User: A methionine on a strand of my target, a peptidyl-prolyl cis-trans isomerase, lies against two helices of a 71-residue minibinder.

Target: MSTVKNGSSVKVHYRGTLNDGTEFDSSYERGETLDFQVGTGQMIPGFDSGVVGMTAGETKTITIEPEMGYGNVNPQAITEVAKTQFPDDFDFAIGATVHGQGPQGPIMAKILAENPDTIQLDFNHPLAGETLTFEVEMVEIS

Starting binder: QSFFGRPPENPVFVSPSDRRARAEVLRQYYERILNDPGMSPAERFRDLEILRARARESGMAAELREIEREQ

Folding the sequences together gives this model.
Amino acid sequence: MSTVKNGSSVKVHYRGTLNDGTEFDSSYERGETLDFQVGTGQMIPGFDSGVVGMTAGETKTITIEPEMGYGNVNPQAITEVAKTQFPDDFDFAIGATVHGQGPQGPIMAKILAENPDTIQLDFNHPLAGETLTFEVEMVEIS
Amino acid sequence: QSFFGRPPENPVFVSPSDRRARAEVLRQYYERILNDPGMSPAERFRDLEILRARARESGMAAELREIEREQ
């Protein structure tokens, strides 16, 4: 039975969940495997290293701390933005994603709080600071 | 380099009810992720997964799928 090692080409199915049980991603939802070469930097480090040693047909749970995932929260990416920079009658729902434009291109951020004259926005990666749990099914090893 | 993680100067936000404008923001992100020659494969995968997650959270998953189909 061959096992995954650095250099192996693999096809996997996966489900990604957060500590609160929220599913953030799934290859099953897209209907196709995730295909990559292990040890070549194509995937986040914790996922790449986590599949080493698997055999075809095996299912494994891989837990990835933020440092090996999408990173820690960057406090400098959380900032107050004046309400005047939003359209009139904008509805500020906590947790909602806002879309916009800046000099450097498109903008997406999450509303963390509403204050009298400002909105606190979070420009971090949506999964920054999260521990990621992947359930991985090894479909094929080449 | 990831396009997430640093607030821009002087942002201008679009109305949540303006789905066409919101879809244009997604399209611009998608095209920049695909077309940045300095982005590593891992960075590209990460930013595409971010974009998909953001589209899902904001009810724009269908629009992103249409954008992906056009490429």

How do they fit together?

Advisor: All structures and binding effects here are computed, not measured. That methionine, target Met108, meets the binder's first and second helices. A short binder strand pairs with the backbone of target His99 and Gln101, while the second helix extends across target Tyr70 and Asp25.

User: What does E9R do?

Advisor: Binder Glu9, in a loop, only grazes target Pro103. Predicted binding is unchanged. Arginine grazes the same proline, so charge probably matters little here. The starting binder remains the best design so far.

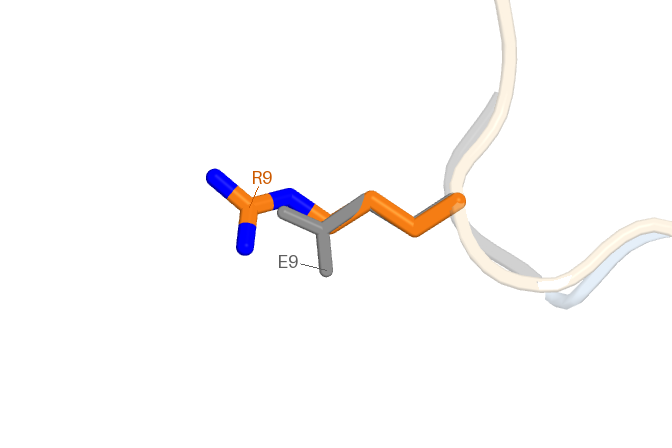
E9R, with the old side chain gray and the new one orange; target residues, blue in other close-ups, are too distant to be drawn. In every panel, a dashed line is a polar contact in that particular model; the text follows the consensus of the predictions, so the two can differ.

User: What about P16T/E49R/R56H?

Advisor: Binder loop residue Pro16 rests on target Phe90. In the second helix, Glu49 lies near the similarly charged target Asp25, and Arg56 hydrogen-bonds to the target Phe24 backbone. The set is predicted to be tolerated, without gain, and is dropped. Arg49 forms a salt bridge with Asp25 and hydrogen bonds with target Tyr14 and Tyr70, while His56 loses the backbone bond, so the effects may cancel.

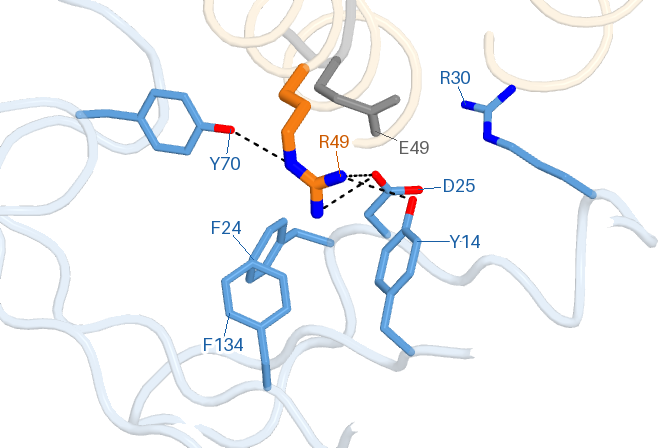
E49R with target Tyr14, Asp25, Tyr70 and Phe134.

User: And R6K/N10E/E57I?

Advisor: Binder loop residues Arg6 and Asn10 skim the target, near Phe123 and Gln85 respectively, and helical Glu57 hydrogen-bonds to target Thr97. Predicted binding stays about level, so none is kept. Isoleucine cannot make that bond, and binder Pro8 shifts toward target Gln101 and Gly102, apparently an even trade.

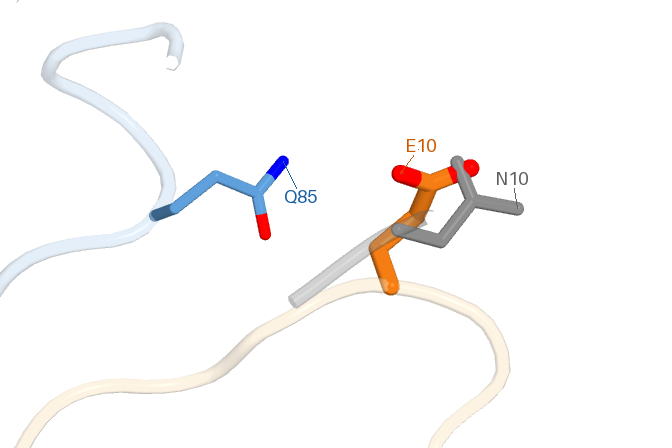
N10E beside target Gln85.

User: How does Q28E fare?

Advisor: Gln28, in the binder's first helix, hydrogen-bonds to target Gln101 and leans on target Pro106. The swap is predicted to be neutral and is left behind. Glutamate keeps both contacts, probably because its shape is so similar.

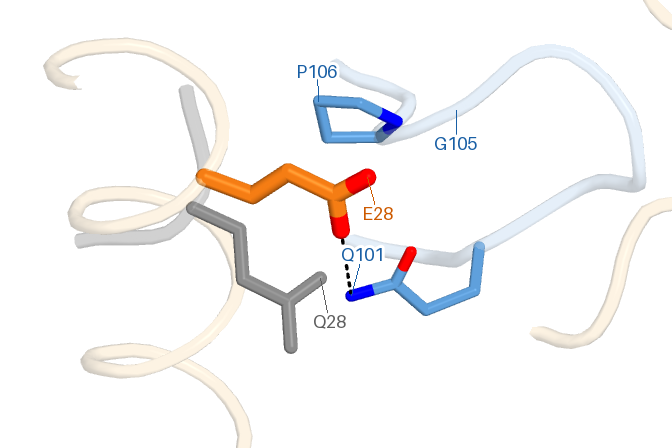
Q28E with target Gln101, Gly105 and Pro106.

User: What happens with R56N?

Advisor: Binder Arg56 reaches the backbone of target Phe24. Predicted binding is unchanged, and arginine stays. The shorter asparagine finds no lasting partner, suggesting that this hydrogen bond contributes little.

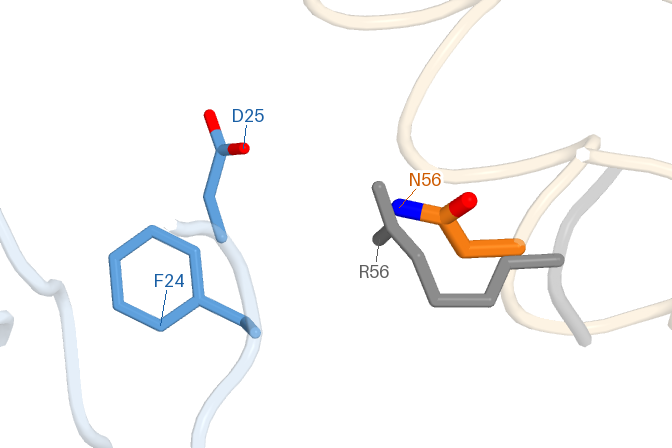
R56N near target Phe24 and Asp25.

User: And A42G?

Advisor: Ala42, early in the binder's second helix, sits against target Gln42. Glycine is predicted to be tolerated but brings no gain and is not adopted. A backbone hydrogen bond to target Gly41 may offset the lost packing.

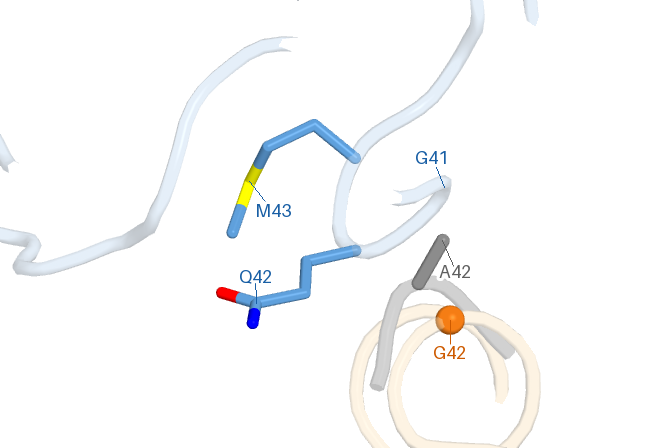
A42G with target Gly41, Gln42 and Met43.

User: What of L26I/R32V/L51K?

Advisor: On the binder's helices, Leu26 and Leu51 touch target Met108, while Arg32 lies on target Pro106 and bonds to the target Gln104 backbone. This design is predicted to bind worse and is discarded. It has no reliable placement, so contacts cannot explain why. Beta-branched residues in a helix, or a charge beside Met108, could be responsible.

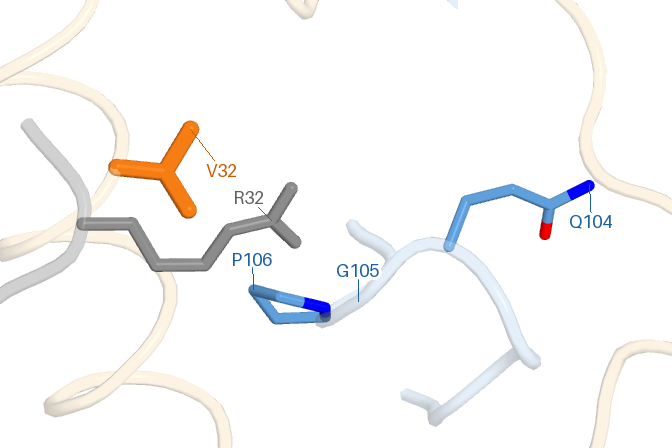
R32V with target Gln104, Gly105 and Pro106.

User: How about V12N/R22Q/Q28Y?

Advisor: Binder strand residue Val12 pairs with the target Gln101 backbone. In the first helix, Arg22 lies against target His99, and Gln28 meets target Gln101 and Pro106. Predicted binding is greatly reduced, so the starting binder stands. The modelled arrangement is too uncertain to interpret, and no single swap can be blamed.

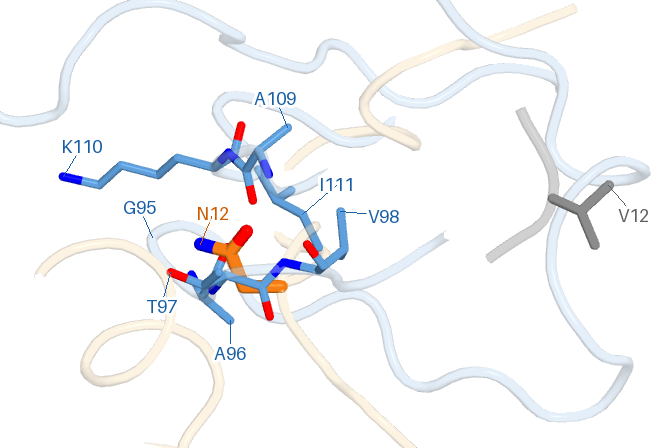
V12N, overlaid on the earlier design's pose, with target Thr97, Val98, Ala109 and Lys110.

User: What does R54W do?

Advisor: Arg54, in the binder's second helix, touches target Met108, Ala109 and Pro126 and bonds to the target Asn124 backbone. The swap is predicted to be strongly advantageous, giving a new best design so far. Tryptophan loses the hydrogen bond but keeps the packing and adds target Thr97 and His125. Its broad ring probably fills this partly nonpolar patch better than a flexible, charged chain. Binder Ala53 also settles against target Leu127.

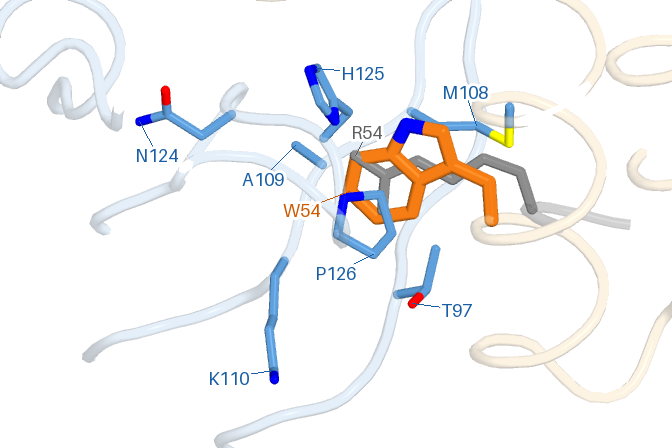
R54W among target Thr97, Met108, Ala109, His125 and Pro126.

User: From there, what about R20E/R22F/W54M?

Advisor: Binder Arg20, in the first helix, has no stable target partner, Arg22 touches target His99, and Trp54 covers the patch just described. The design is predicted to bind far worse, so Trp54 stays. Glu20 remains free and Phe22 still meets His99, but Met54 retains only target Met108. Losing the ring is the likeliest cause, though the other swaps may contribute.

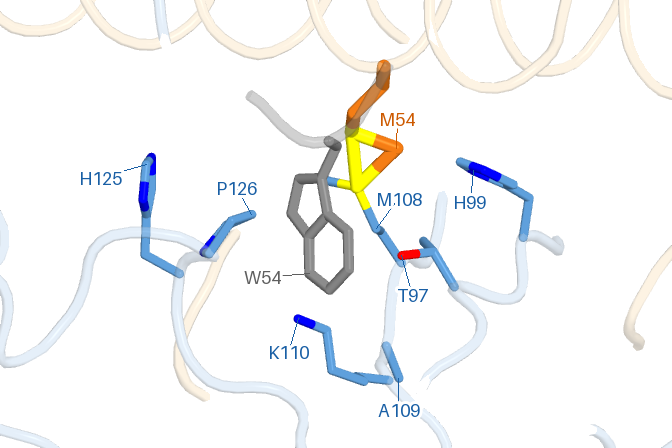
W54M with target Thr97, Met108, Ala109, His125 and Pro126.

User: And F13L/L51M/E68D?

Advisor: Phe13, on the binder strand, nestles among target Gln85, Phe86, Val98, Ile107 and Leu121, with a backbone bond to Gln85. Binder Leu51 now just brushes target Met108, as third-helix Glu68 does target Arg30. These swaps are predicted to be severely damaging and are dropped. Met51 packs against Met108, but Leu13 holds only Phe86 and Val98 and loses the backbone bond. An underfilled pocket is plausible, although this design does not isolate it.

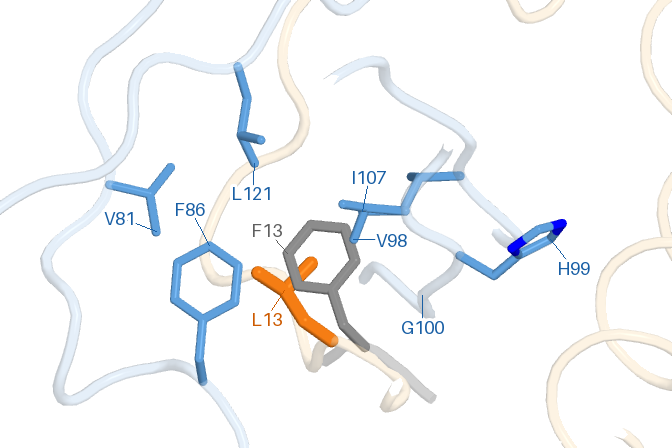
F13L among target Phe86, Val98, Ile107 and Leu121.

User: What follows from S17N?

Advisor: Binder Ser17 is a loop residue with no persistent target contact. Predicted binding is unchanged, and serine stays. Asparagine finds no partner either, which probably explains the indifference.

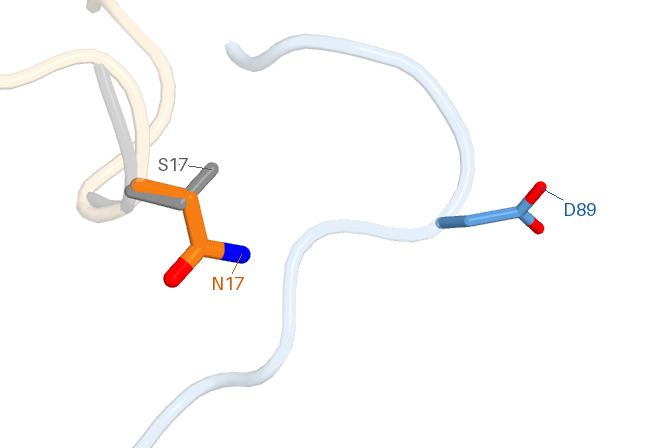
S17N near target Asp89.

User: How does P16T/Y29F/R56H fare?

Advisor: Binder Pro16 now grazes target Asp91. Tyr29, in the first helix, lies across target Pro106, Ile107 and Met108, hydrogen-bonding to that stretch of backbone. Binder Arg56 contacts target Phe24 and forms a salt bridge with target Glu29. Predicted binding is improved, and all three swaps carry forward.

Phe29 keeps the packing without the hydrogen bonds, Thr16 skims target Phe90 and Asp91, and His56 bonds to the target Glu23 backbone. A ring alone seems sufficient at position 29. P16T and R56H appear earlier in a neutral design, but with different companions, so Y29F cannot take sole credit.

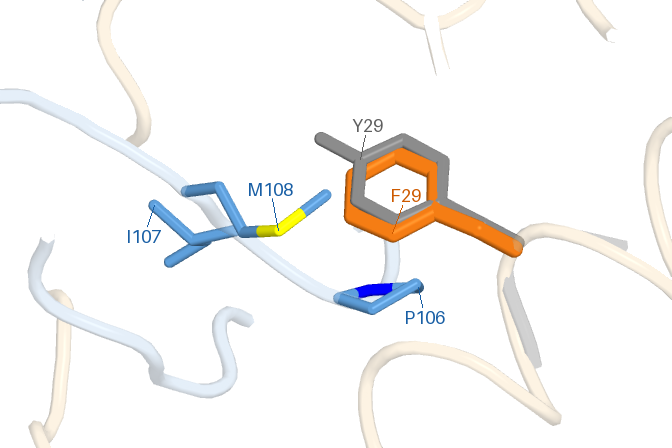
Y29F against target Pro106, Ile107 and Met108.

User: What about G5A?

Advisor: Binder Gly5, in a loop, lightly touches target Asn74, Ala77 and Phe123. Alanine reduces predicted binding, so glycine stays. Ala5 gains a backbone hydrogen bond with Phe123, so the contacts do not explain the loss. The loop may need glycine's flexibility.

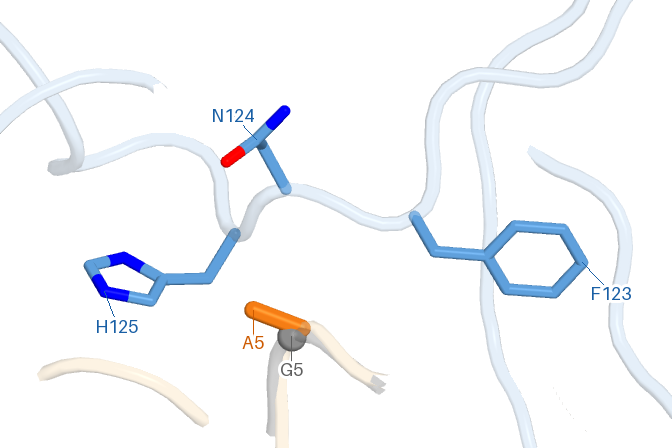
G5A with target Phe123, Asn124 and His125.

User: And F4H/V12S/T16N?

Advisor: Binder loop residue Phe4 rests on target His125, Val12 pairs with target Gln101, and Thr16 skims target Phe90 and Asp91. This design is predicted to bind better and becomes the best design so far. Asn16 packs against Phe90 and hydrogen-bonds to the target Thr97 backbone, while Ser12 preserves the strand pairing. His4 lets go of His125, and binder Phe3 takes over. Asn16 may anchor the loop after the strand, but its share is not isolated.

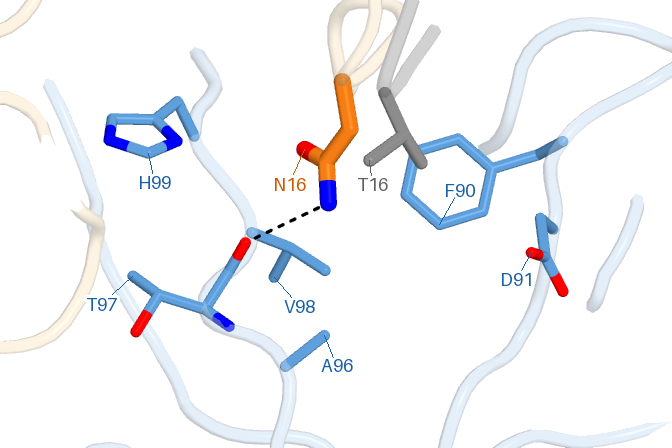
T16N with target Phe90, Asp91 and Thr97.

User: What does F13T do?

Advisor: Binder Phe13 still sits among target Gln85, Phe86, Val98 and Leu121, bonded to the Gln85 backbone. Predicted binding is sharply reduced, and phenylalanine stays. No dependable bound structure emerges, but this lone swap shows that the position matters in the predictions. Together with the design containing F13L, it suggests that smaller side chains cannot fill this hydrophobic pocket.

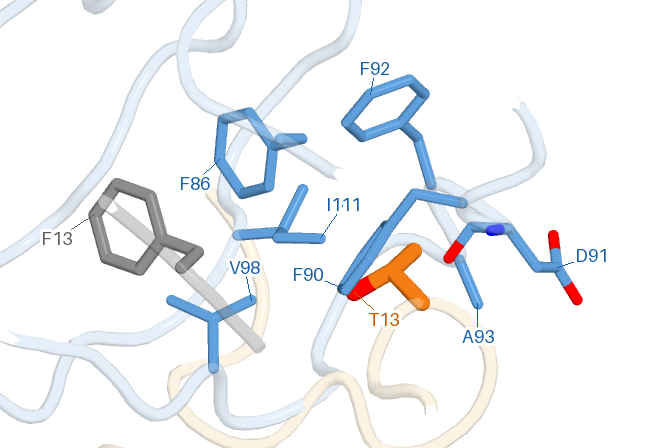
F13T, overlaid on the earlier design's pose, with target Phe86, Phe90, Phe92 and Val98.

User: Which design is best overall?

Advisor: The one carrying F4H/V12S/P16N/Y29F/R54W/R56H relative to the start. It is predicted to bind far better than the starting binder, with a confidently modelled interface.

Final binder: QSFHGRPPENPSFVSNSDRRARAEVLRQFYERILNDPGMSPAERFRDLEILRAWAHESGMAAELREIEREQ

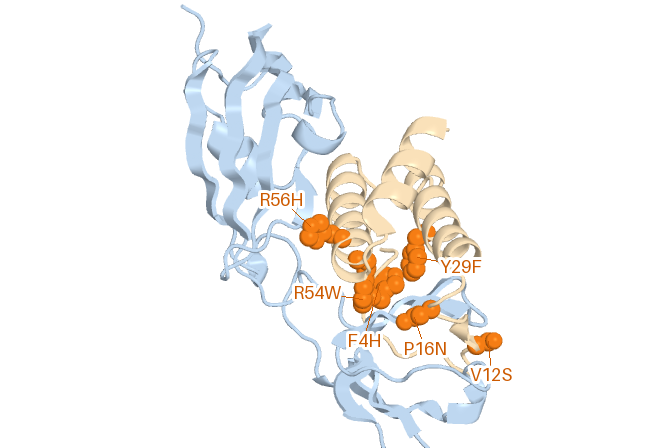
The final complex, with the target pale blue, the binder pale orange and side chains that differ from the start as orange spheres.

User: What does this target want from a binder?

Advisor: The predictions favor two large aromatic anchors: binder Phe13 in the pocket of target Phe86, Val98 and Leu121, and binder Trp54 between target Met108 and Pro126. A further ring at binder position 29 covers target Pro106 to Met108 and appears not to need a hydroxyl. Around these, they favor backbone pairing through binder positions 12 to 14, glycine at 5 and, less certainly, asparagine at 16.

Swaps at binder positions 9, 17, 42 and 56 make little predicted difference on their own, and an added salt bridge or hydrogen bond does not guarantee a gain. The predictions argue against shrinking either anchor, and suggest caution with combined swaps along the binder surface facing target His99, Gln101, Pro106 and Met108.